The target is the Co2+/Mg2+ efflux protein ApaG from a Gammaproteobacteria bacterium.

Target sequence: MEASEFIKIDVTTSYIREQSDPVCGRYVFSYSIKIRNDGDERVRLLRRYWHIRDEIGKIQEVNGDGVVGQKPVILPKQTFEYTSAAIISTETGTMRGNYEMEYLSGEKFIAPVDPFLLAIPHVTH

Starting nanobody, numbered sequentially along the chain: EVQLVESGGGLVQAGGSLRLSCVASGIDVSLSPLAWYRQPPGNERDWVATIVMKWPYYADSVKGRFTVSRDNAKNTLYLQMNSLEPEDTATYYCWDDKNKIWGQGTLVTVSS

Computed backbone of the complex, before any changes:
């Protein structure tokens, strides 16, 4: 638990219009994740978990090894960044989850990802 | 009913090129993160490349030499391999992480 306080996670999302098909109820979003290690020890990202909820209550869960094929090692003060995608059936939804991390010792911990919004840019400016 | 079928492997001289194909059925390759792995003779399976939508990712050992791409109309994932080295000799596999499905593999042999 204390270890997760040193893992800072920032998320940026975008709607991907060219990959979406609203007529068929397909809304594609990118999410770019920056993972910064503010601790004193290296960590390795082992697994990911996502809970994705659309606005009508449909749930998708993702469990997978690594991210984008990688199990990156993140050194103290280093940031690792990647981009992936989520597909939902409505114009908005939420995503939350966590990463399972490992110290060099083999000790594991969970770094939570706070809920973030997936929404198309309908918003009046 | 998800299936991944690789092809395009063969014997090639060092410095040569090959293009591998992975034809998918039961999934839409445009929406799925798909990956290439390889298993050198007598060794463990190593990650090579992943494509998520339009975003490719590569292992350091192949950056600049290999290109992953897809053709949505043919539901096919490609791996263009250039400047091949004997160390690239392996069975190459297509992987769907969402469904946890491997293809059967295609053998690439790079002769010196």
């Amino acid at each position: 638990m204390e270890a997760s306080e040193f893992i800072k996670i920032d998320v940026t999302t975008s709607y991907i219009r060219e990959q979406s098909d609203p007529v068929c109820g397909r809304y594609v979003f990118s999410y770019s994740i920056k993972i910064r290690n503010d601790g004193d020890e290296r960590v390795r990202l082992l697994r990911r978990y996502w809970h994705i909820r659309d606005e009508i209550g449909k749930i998708q869960e993702v469990n997978g090894d690594g991210v984008v094929g990688q199990k990156p090692v993140i050194l103290p003060k280093q940031t690792f960044e990647y981009t992936s995608a989520a597909i939902i059936s409505t114009e908005t939804g939420t995503m939350r989850g966590n990463y399972e991390m490992e110290y060099l010792s083999g000790e594991k911990f969970i770094a939570p990802v706070d809920p973030f919004l997936l929404a198309i840019p309908h918003v009046t400016h | 009913e998800v299936q991944l079928v690789e092809s395009g492997g063969g014997l090639v001289q060092a410095g040569g090129s090959l293009r591998l194909s992975c034809v998918a059925s039961g999934i839409d390759v445009s929406l799925s993160p798909l990956a290439w792995y390889r298993q050198p003779p007598g060794n463990e399976r190593d990650w090579v490349a992943t494509i998520v939508m339009k975003w490719p990712y590569y292992a350091d050992s192949v950056k600049g030499r290999f290109t992953v791409s897809r053709d949505n109309a043919k539901n096919t994932l490609y791996l263009q391999m250039n400047s091949l080295e004997p160390e690239d000799t392996a069975t190459y596999y297509c992987w769907d992480d969402k469904n946890k499905i491997w293809g059967q593999g295609t053998l690439v042999t790079v002769s010196s």

All structures and outcomes here are model predictions, not experimental measurements.

The first mutant combines V52A and D97E. In the starting binder, our baseline, Val52 of CDR2 rests on target Ser84, and Asp97 of CDR3 forms a salt bridge with target Arg48. What the swaps do, in the prediction, is leave binding about as it was. Ala52 still meets Ser84, while the longer Glu97 keeps the bridge and adds a hydrogen bond to the backbone of target Asp65. The retained contacts probably explain the tie, and the baseline stands.

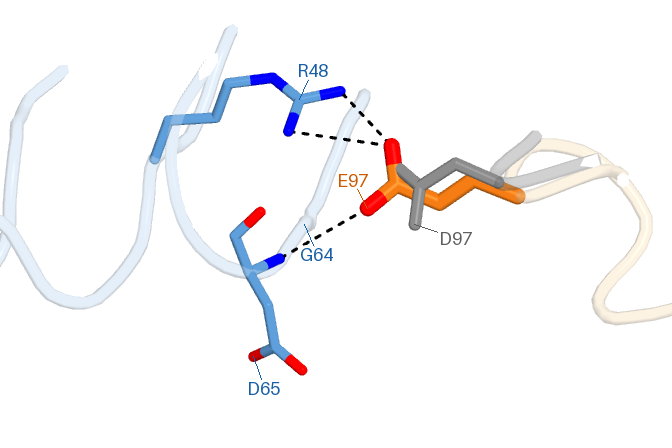
D97E near target Arg48, Gly64 and Asp65, with the old side chain gray, the new one orange and target residues blue. Throughout, dashed lines are the polar contacts of just the one model drawn; only those that persist from model to model count as bonds in the text.

Next come L31V and M53L. Leu31 in CDR1 lies against target Arg26 and Ile87, and Met53 in CDR2 against target Gln19, Val28 and Ala85. The pair probably improves predicted binding. Val31 now meets target Gln19 and Ile87, Leu53 covers target Ile16, Val28 and Ala85, and framework Trp47 gains target Val68. Leucine, less flexible than methionine, may suit this nonpolar patch, though neither swap is tested alone. Both carry into the new baseline.

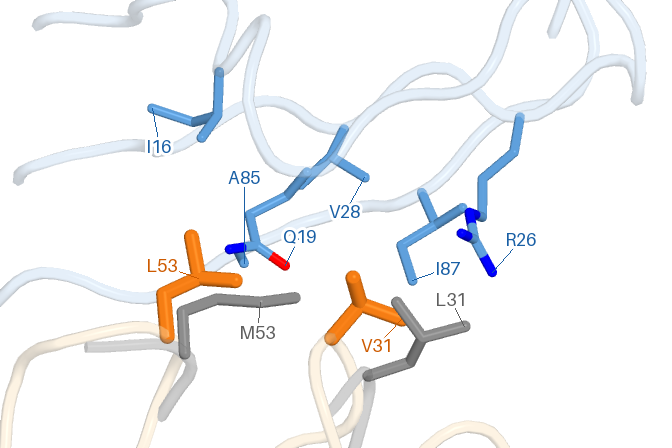
M53L and L31V among target Ile16, Gln19, Arg26, Val28, Ala85 and Ile87.

T50I and Y57R change CDR2 residues that both lean on target Val68. Thr50 also hydrogen-bonds to that residue's backbone, and Tyr57 to the backbone of target Thr83. With these swaps in place, predicted binding is far weaker than for the baseline. No reliable pose emerges. Isoleucine lacks threonine's hydroxyl and arginine lacks tyrosine's ring, so either could undo this grip.

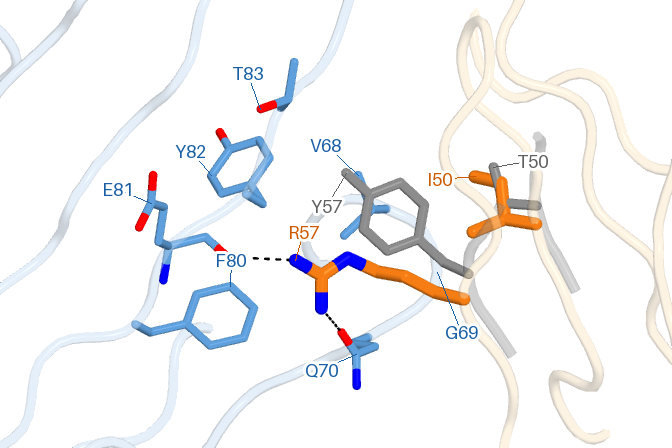
Y57R and T50I near target Val68, Gln70 and Thr83.

D28Y and L53N replace CDR1 Asp28, salt-bridged to target Arg26 in this baseline, and Leu53 on its nonpolar patch. Once both are included, binding is expected to decrease. Tyr28 only grazes Arg26, Asn53 only brushes target Ile16 and Gln19, and binder Trp47 loses target Val68. Losing a charge pair and nonpolar cover together is the likely cost.

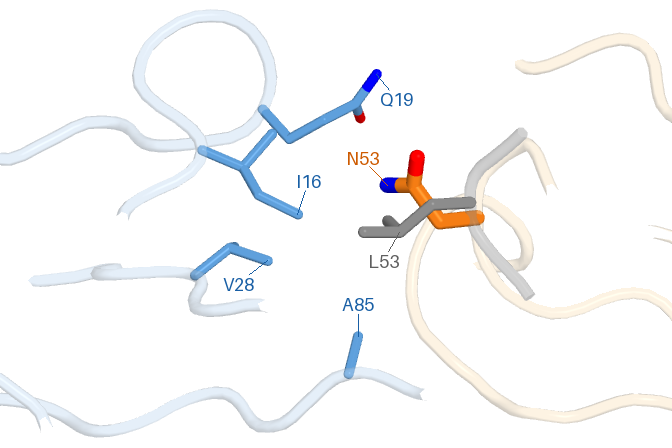
L53N beside target Ile16, Gln19, Val28 and Ala85.

Another mutant pairs Y57R with D97L, replacing the tyrosine on target Val68 and Thr83 and the aspartate paired with target Arg48. If these are applied, predicted binding goes down sharply. The model cannot place the binder with confidence. Leucine cannot form the salt bridge, but Y57R is present again and may be responsible too.

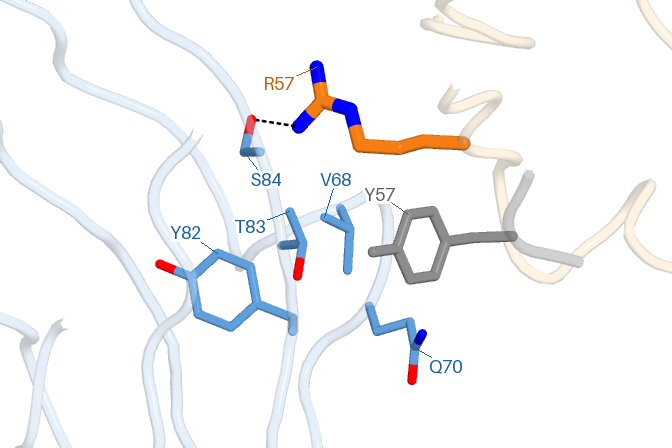
Y57R beside target Val68, Tyr82 and Thr83.

T50M, V52L and Y57F all fall in CDR2, where Thr50 and Tyr57 hold target Val68, Tyr57 bonds to target Thr83, and Val52 sits on target Ser84 and Ala85. When they are applied, contact with the target should weaken greatly. No dependable pose remains. The hydroxyls that bond to the target backbone are gone, and the larger residues at 50 and 52 may crowd the interface.

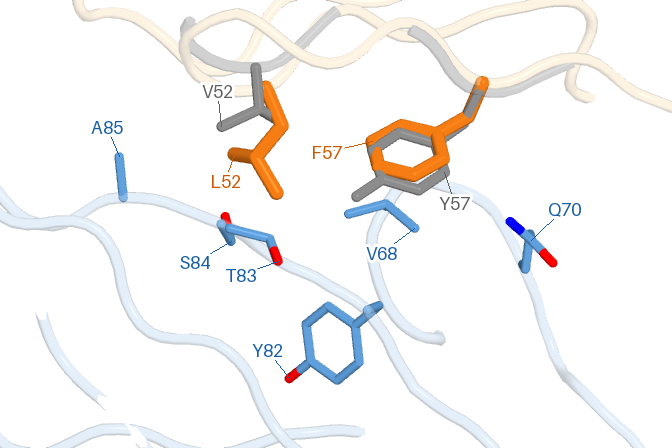
V52L and Y57F, laid onto the earlier pose, near target Val68, Thr83, Ser84 and Ala85.

The next mutant carries D28Y, S30R and Y57F. Binder Asp28 pairs with target Arg26, binder Ser30 skims target Gln19, and Tyr57 holds target Val68 and Thr83. What the trio does, by the model's account, is reduce binding severely. Its placement is uncertain. Phenylalanine keeps the ring, hinting that Tyr57's hydroxyl matters, but CDR1 also turns more positive near target Arg26.

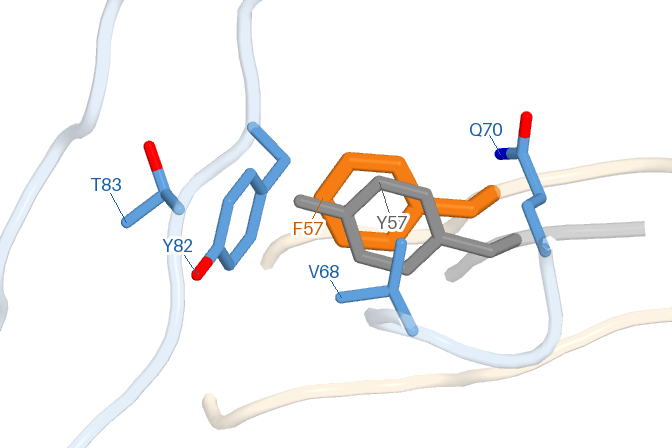
Y57F near target Val68, Gln70, Tyr82 and Thr83.

V31L and P33Q both lie in CDR1. Val31 touches target Gln19 and Ile87, while Pro33 has no stable partner. These swaps probably improve binding in the model. Leu31 returns to target Arg26 and Ile87, and Gln33 lightly reaches target Arg48, Val68, Gly69 and Ser84. Binder Leu53 gains target Gln19, although Asp28 loses its bridge and Trp47 its contact with target Val68. Glutamine may fill space that proline left empty, but its share is unresolved. This mutant becomes the baseline.

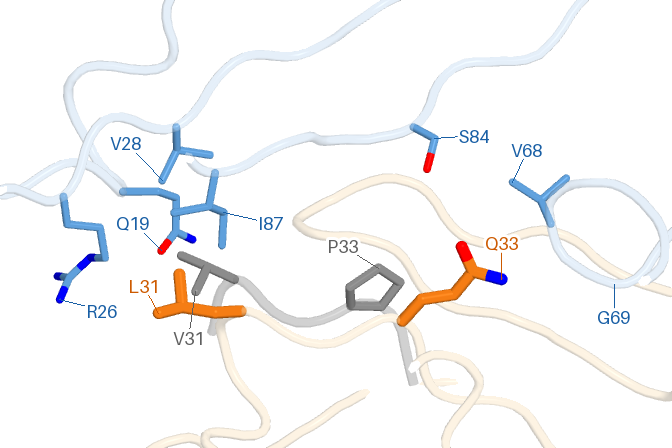
V31L and P33Q near target Gln19, Arg26, Val68, Ser84 and Ile87.

L53N and Y57E replace Leu53, now on target Gln19, Val28 and Ala85, and Tyr57, still on target Val68 and Thr83. With both in place, computed binding is much weaker than for the baseline. No convincing complex forms, plausibly because polar side chains cover both nonpolar spots poorly.

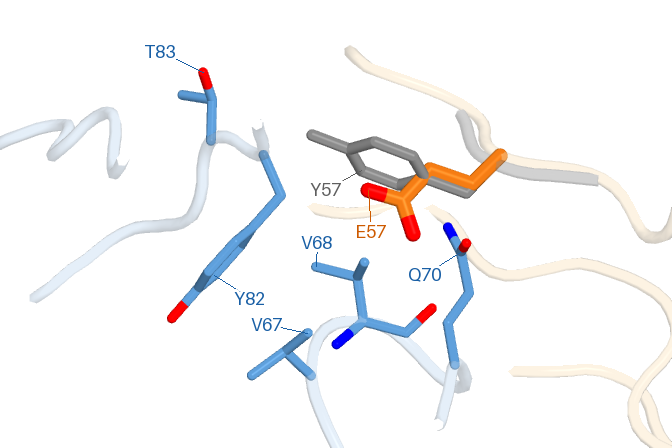
Y57E, laid onto the earlier pose, near target Val68, Gln70 and Thr83.

K54R, P56L and K98G alter Lys54 and Pro56 in CDR2 and Lys98 in CDR3, none of which steadily touches the target in this baseline. Once they are included, binding is expected to increase. Arg54 just brushes target Glu18, while Leu56 and Gly98 make no lasting contact. Binder Gln33 gains a hydrogen bond to target Ser84, and Leu31 trades target Ile87 for Gln19. The benefit may be indirect, through loop shape. All three swaps enter the baseline.

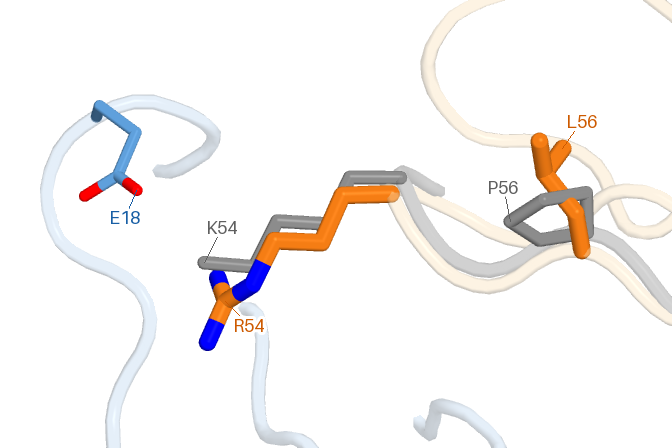
K54R and P56L, with target Glu18.

Next are L31N, T50L and W55L. Leu31 lies on target Gln19 and Arg26, Thr50 bonds to target Val68, and Trp55 of CDR2 covers target Ser30 and Thr83 on the strands. If the three are applied, predicted binding drops steeply. The pose becomes unreliable. Less nonpolar surface, a missing hydroxyl and a missing ring could each contribute.

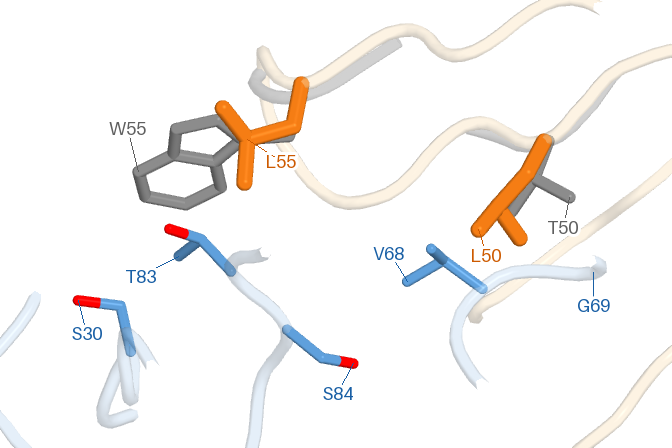
W55L and T50L, laid onto the earlier pose, near target Ser30, Val68 and Thr83.

V52S and L53S put serines where Val52 meets target Ser84 and Leu53 meets target Gln19, Val28 and Ala85. When they are applied, modelled contact should weaken greatly. Ser52 hydrogen-bonds to Ser84, and both Ser53 and the backbone of binder Ser30 bond to Gln19. Binder Trp55 gains target Ile16, but Leu31 loses Gln19, and position 53 leaves Val28 and Ala85. New hydrogen bonds, which compete with water, apparently cannot replace nonpolar packing here.

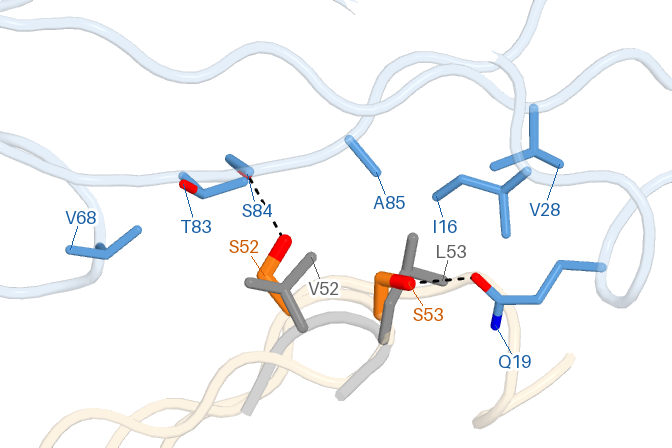
L53S and V52S near target Gln19, Val28, Ser84 and Ala85.

S30Y and L53G enlarge binder Ser30, at the fringe of target Gln19, and strip away the leucine covering target Gln19, Val28 and Ala85. What this does, in the prediction, is reduce binding. Gly53 scarcely reaches Gln19. Tyr30 lies against Gln19, bonds to it through its own backbone and also bonds to the backbone of target Glu18, while binder Trp55 gains target Ile16. These additions may partly offset the missing leucine.

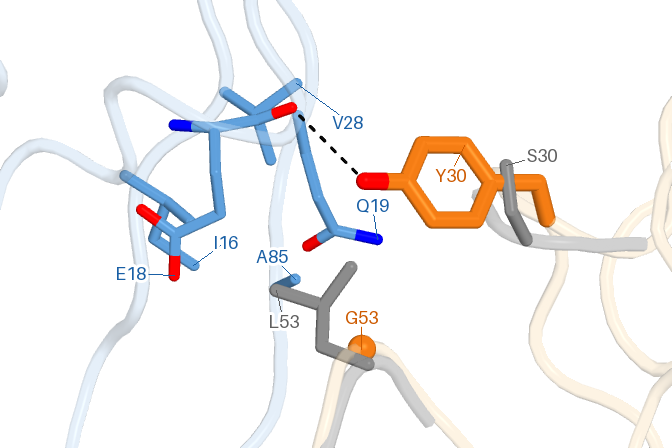
L53G and S30Y near target Glu18, Gln19, Val28 and Ala85.

L31I and V52A modify Leu31, on target Gln19 and Arg26, and Val52, on target Ser84. The pair probably impairs predicted binding severely. Ile31 shifts to target Arg26 and Ile87, Ala52 only skims target Thr83 and Ser84, and binder Asp28 regains its bridge. Looser packing may contribute, but V52A appeared in the earlier tie, and the contacts do not explain so large a loss.

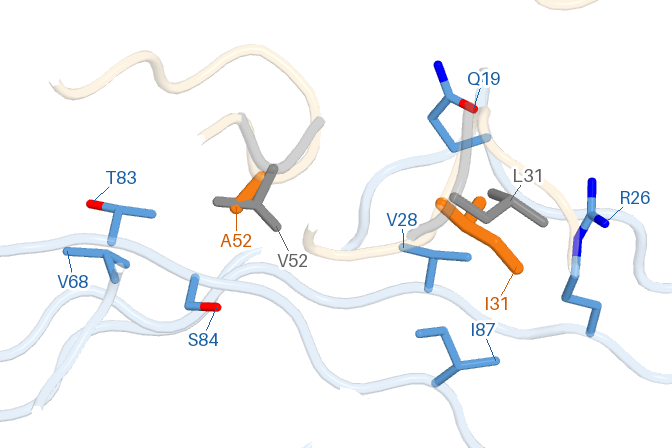
L31I and V52A near target Gln19, Arg26, Ser84 and Ile87.

V52F and L53Y introduce rings where Val52 touches target Ser84 and Leu53 touches target Gln19, Val28 and Ala85. With them in place, predicted binding is far below the baseline. The binder finds no trustworthy pose, suggesting too little room for adjacent aromatics against these strands.

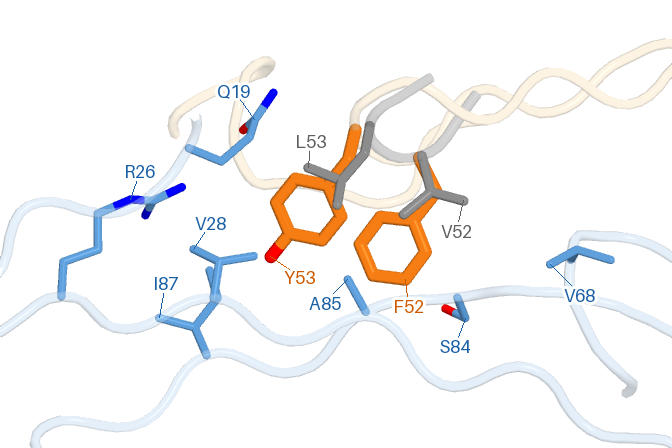
L53Y and V52F near target Val28, Ser84 and Ala85.

S30H, L31N and W55L replace binder Ser30 near target Gln19, Leu31 on target Gln19 and Arg26, and Trp55 on target Ser30 and Thr83. Once all are included, binding is expected to decrease sharply. His30 and Asn31 hydrogen-bond to Arg26, Asn31 meets target Ile87, Leu55 sits on target Thr83 and Ser84, and Arg54 gains Gln19. However, binder Gln33 loses its bond to Ser84, and Leu53 slips off target Gln19 and Val28. The new polar contacts seem to come at the expense of central packing.

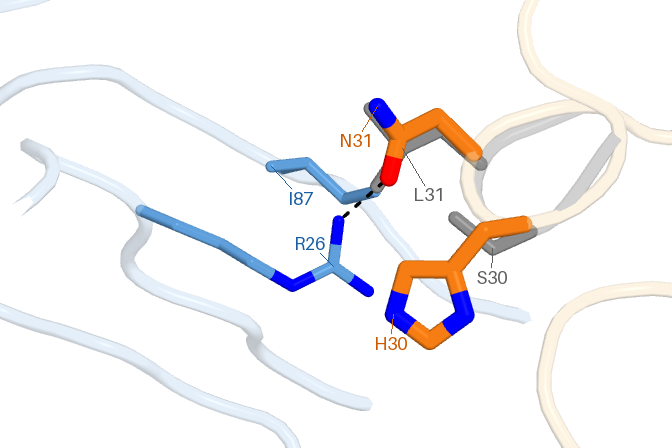
L31N and S30H by target Arg26 and Ile87, with the old binder laid onto the new pose.

L31T and K100F change Leu31, on target Gln19 and Arg26, and CDR3 Lys100, which bonds to the backbone of target Asn63 but sits near the like-charged target Arg48. If they are applied, computed binding goes down. Thr31 keeps both partners and hydrogen-bonds to Arg26, while Phe100 only grazes target Asn63 and Gly64. Binder Asp28 regains its bridge, Gln33 gains target Val68 and Val52 gains target Ala85, but Leu53 loses Gln19. Losing lysine's backbone bond may outweigh any relief from repulsion.

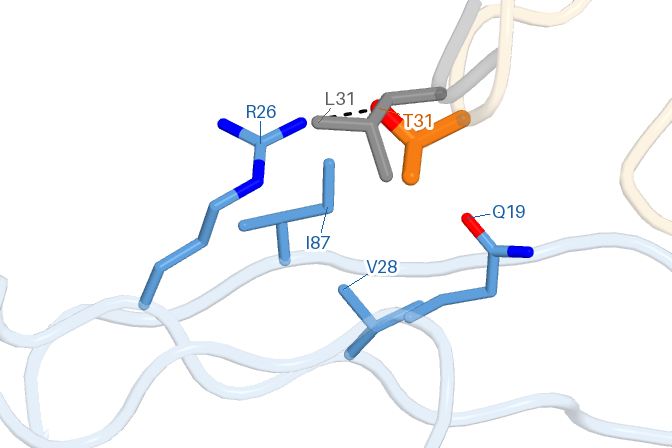
L31T near target Gln19, Arg26, Val28 and Ile87.

R54V and Y57K replace Arg54, lightly touching target Glu18, and Tyr57, on target Val68 and Thr83. When both are applied, predicted contact should weaken drastically. There is no credible pose, as with every Tyr57 swap. That recurrence implicates the tyrosine, although it never changes alone.

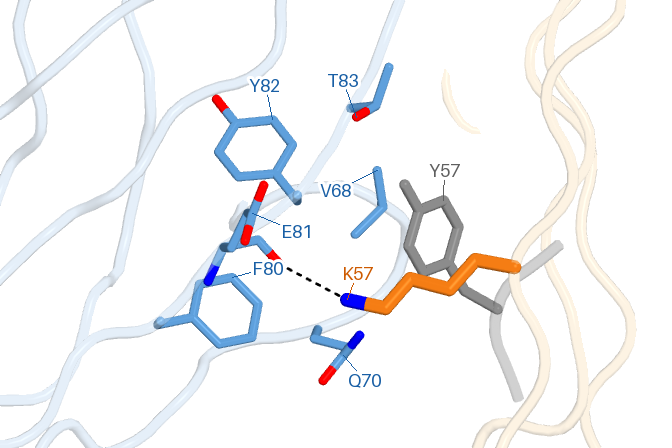
Y57K near target Val68, Gln70 and Thr83.

W55T and K100S shorten Trp55, over target Ser30 and Thr83, and Lys100, bonded to target Asn63. What they do, in the model, is reduce binding greatly. Neither new residue keeps a steady contact, probably for lack of reach. Binder Leu53 also loses target Gln19, though the backbone of binder Ser30 gains a bond to it.

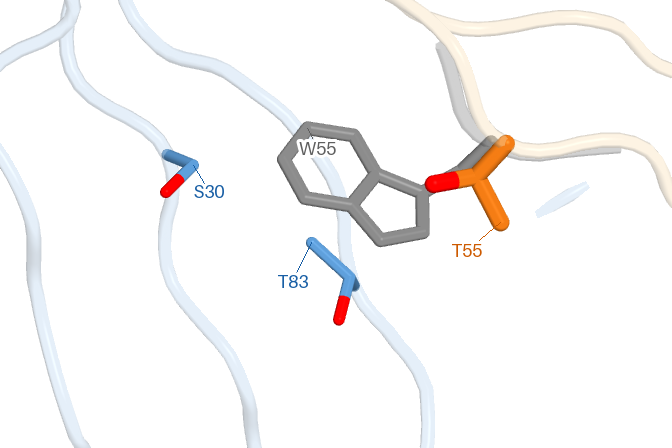
W55T beside target Ser30 and Thr83.

The best design is the baseline reached with K54R, P56L and K98G, which also carries P33Q and M53L, with Leu31 restored. It is predicted to bind far better than the start, through a confidently modelled interface.

Final sequence: EVQLVESGGGLVQAGGSLRLSCVASGIDVSLSQLAWYRQPPGNERDWVATIVLRWLYYADSVKGRFTVSRDNAKNTLYLQMNSLEPEDTATYYCWDDGNKIWGQGTLVTVSS

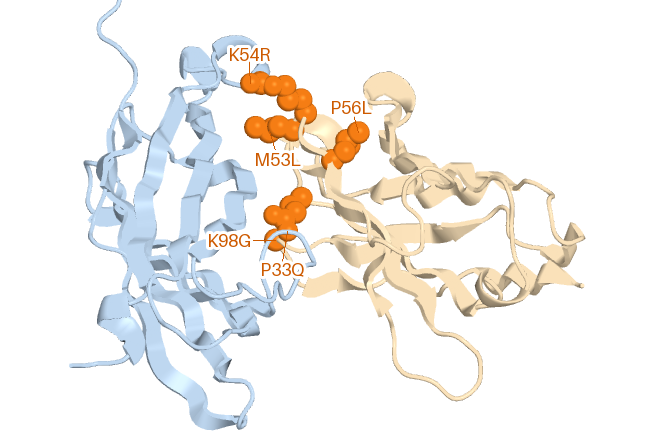
The final complex, with the target pale blue, the binder pale orange and side chains differing from the start as orange spheres.

The predictions favor a binder centered on CDR2. Thr50 and Tyr57 offer hydroxyls to the backbones of target Val68 and Thr83 while packing against Val68, and framework Trp47 covers target Gly69 and Gln70 nearby. Target Ser84 suits a compact Val52 and a hydrogen-bonding Gln33. Target Val28 and Ala85 favor a medium nonpolar residue such as Leu53, and target Ser30 and Thr83 the broad ring of Trp55. At the edges, the model favors Leu31 against target Gln19 and Arg26, an acid at 97 for target Arg48, and Lys100 reaching the backbone of target Asn63.

Because the swaps come in groups, these preferences are inferences. The predictions argue against replacing Thr50 or Tyr57, shrinking Trp55, putting aromatics at both 52 and 53, or trading nonpolar packing at 31 and 53 for extra hydrogen bonds.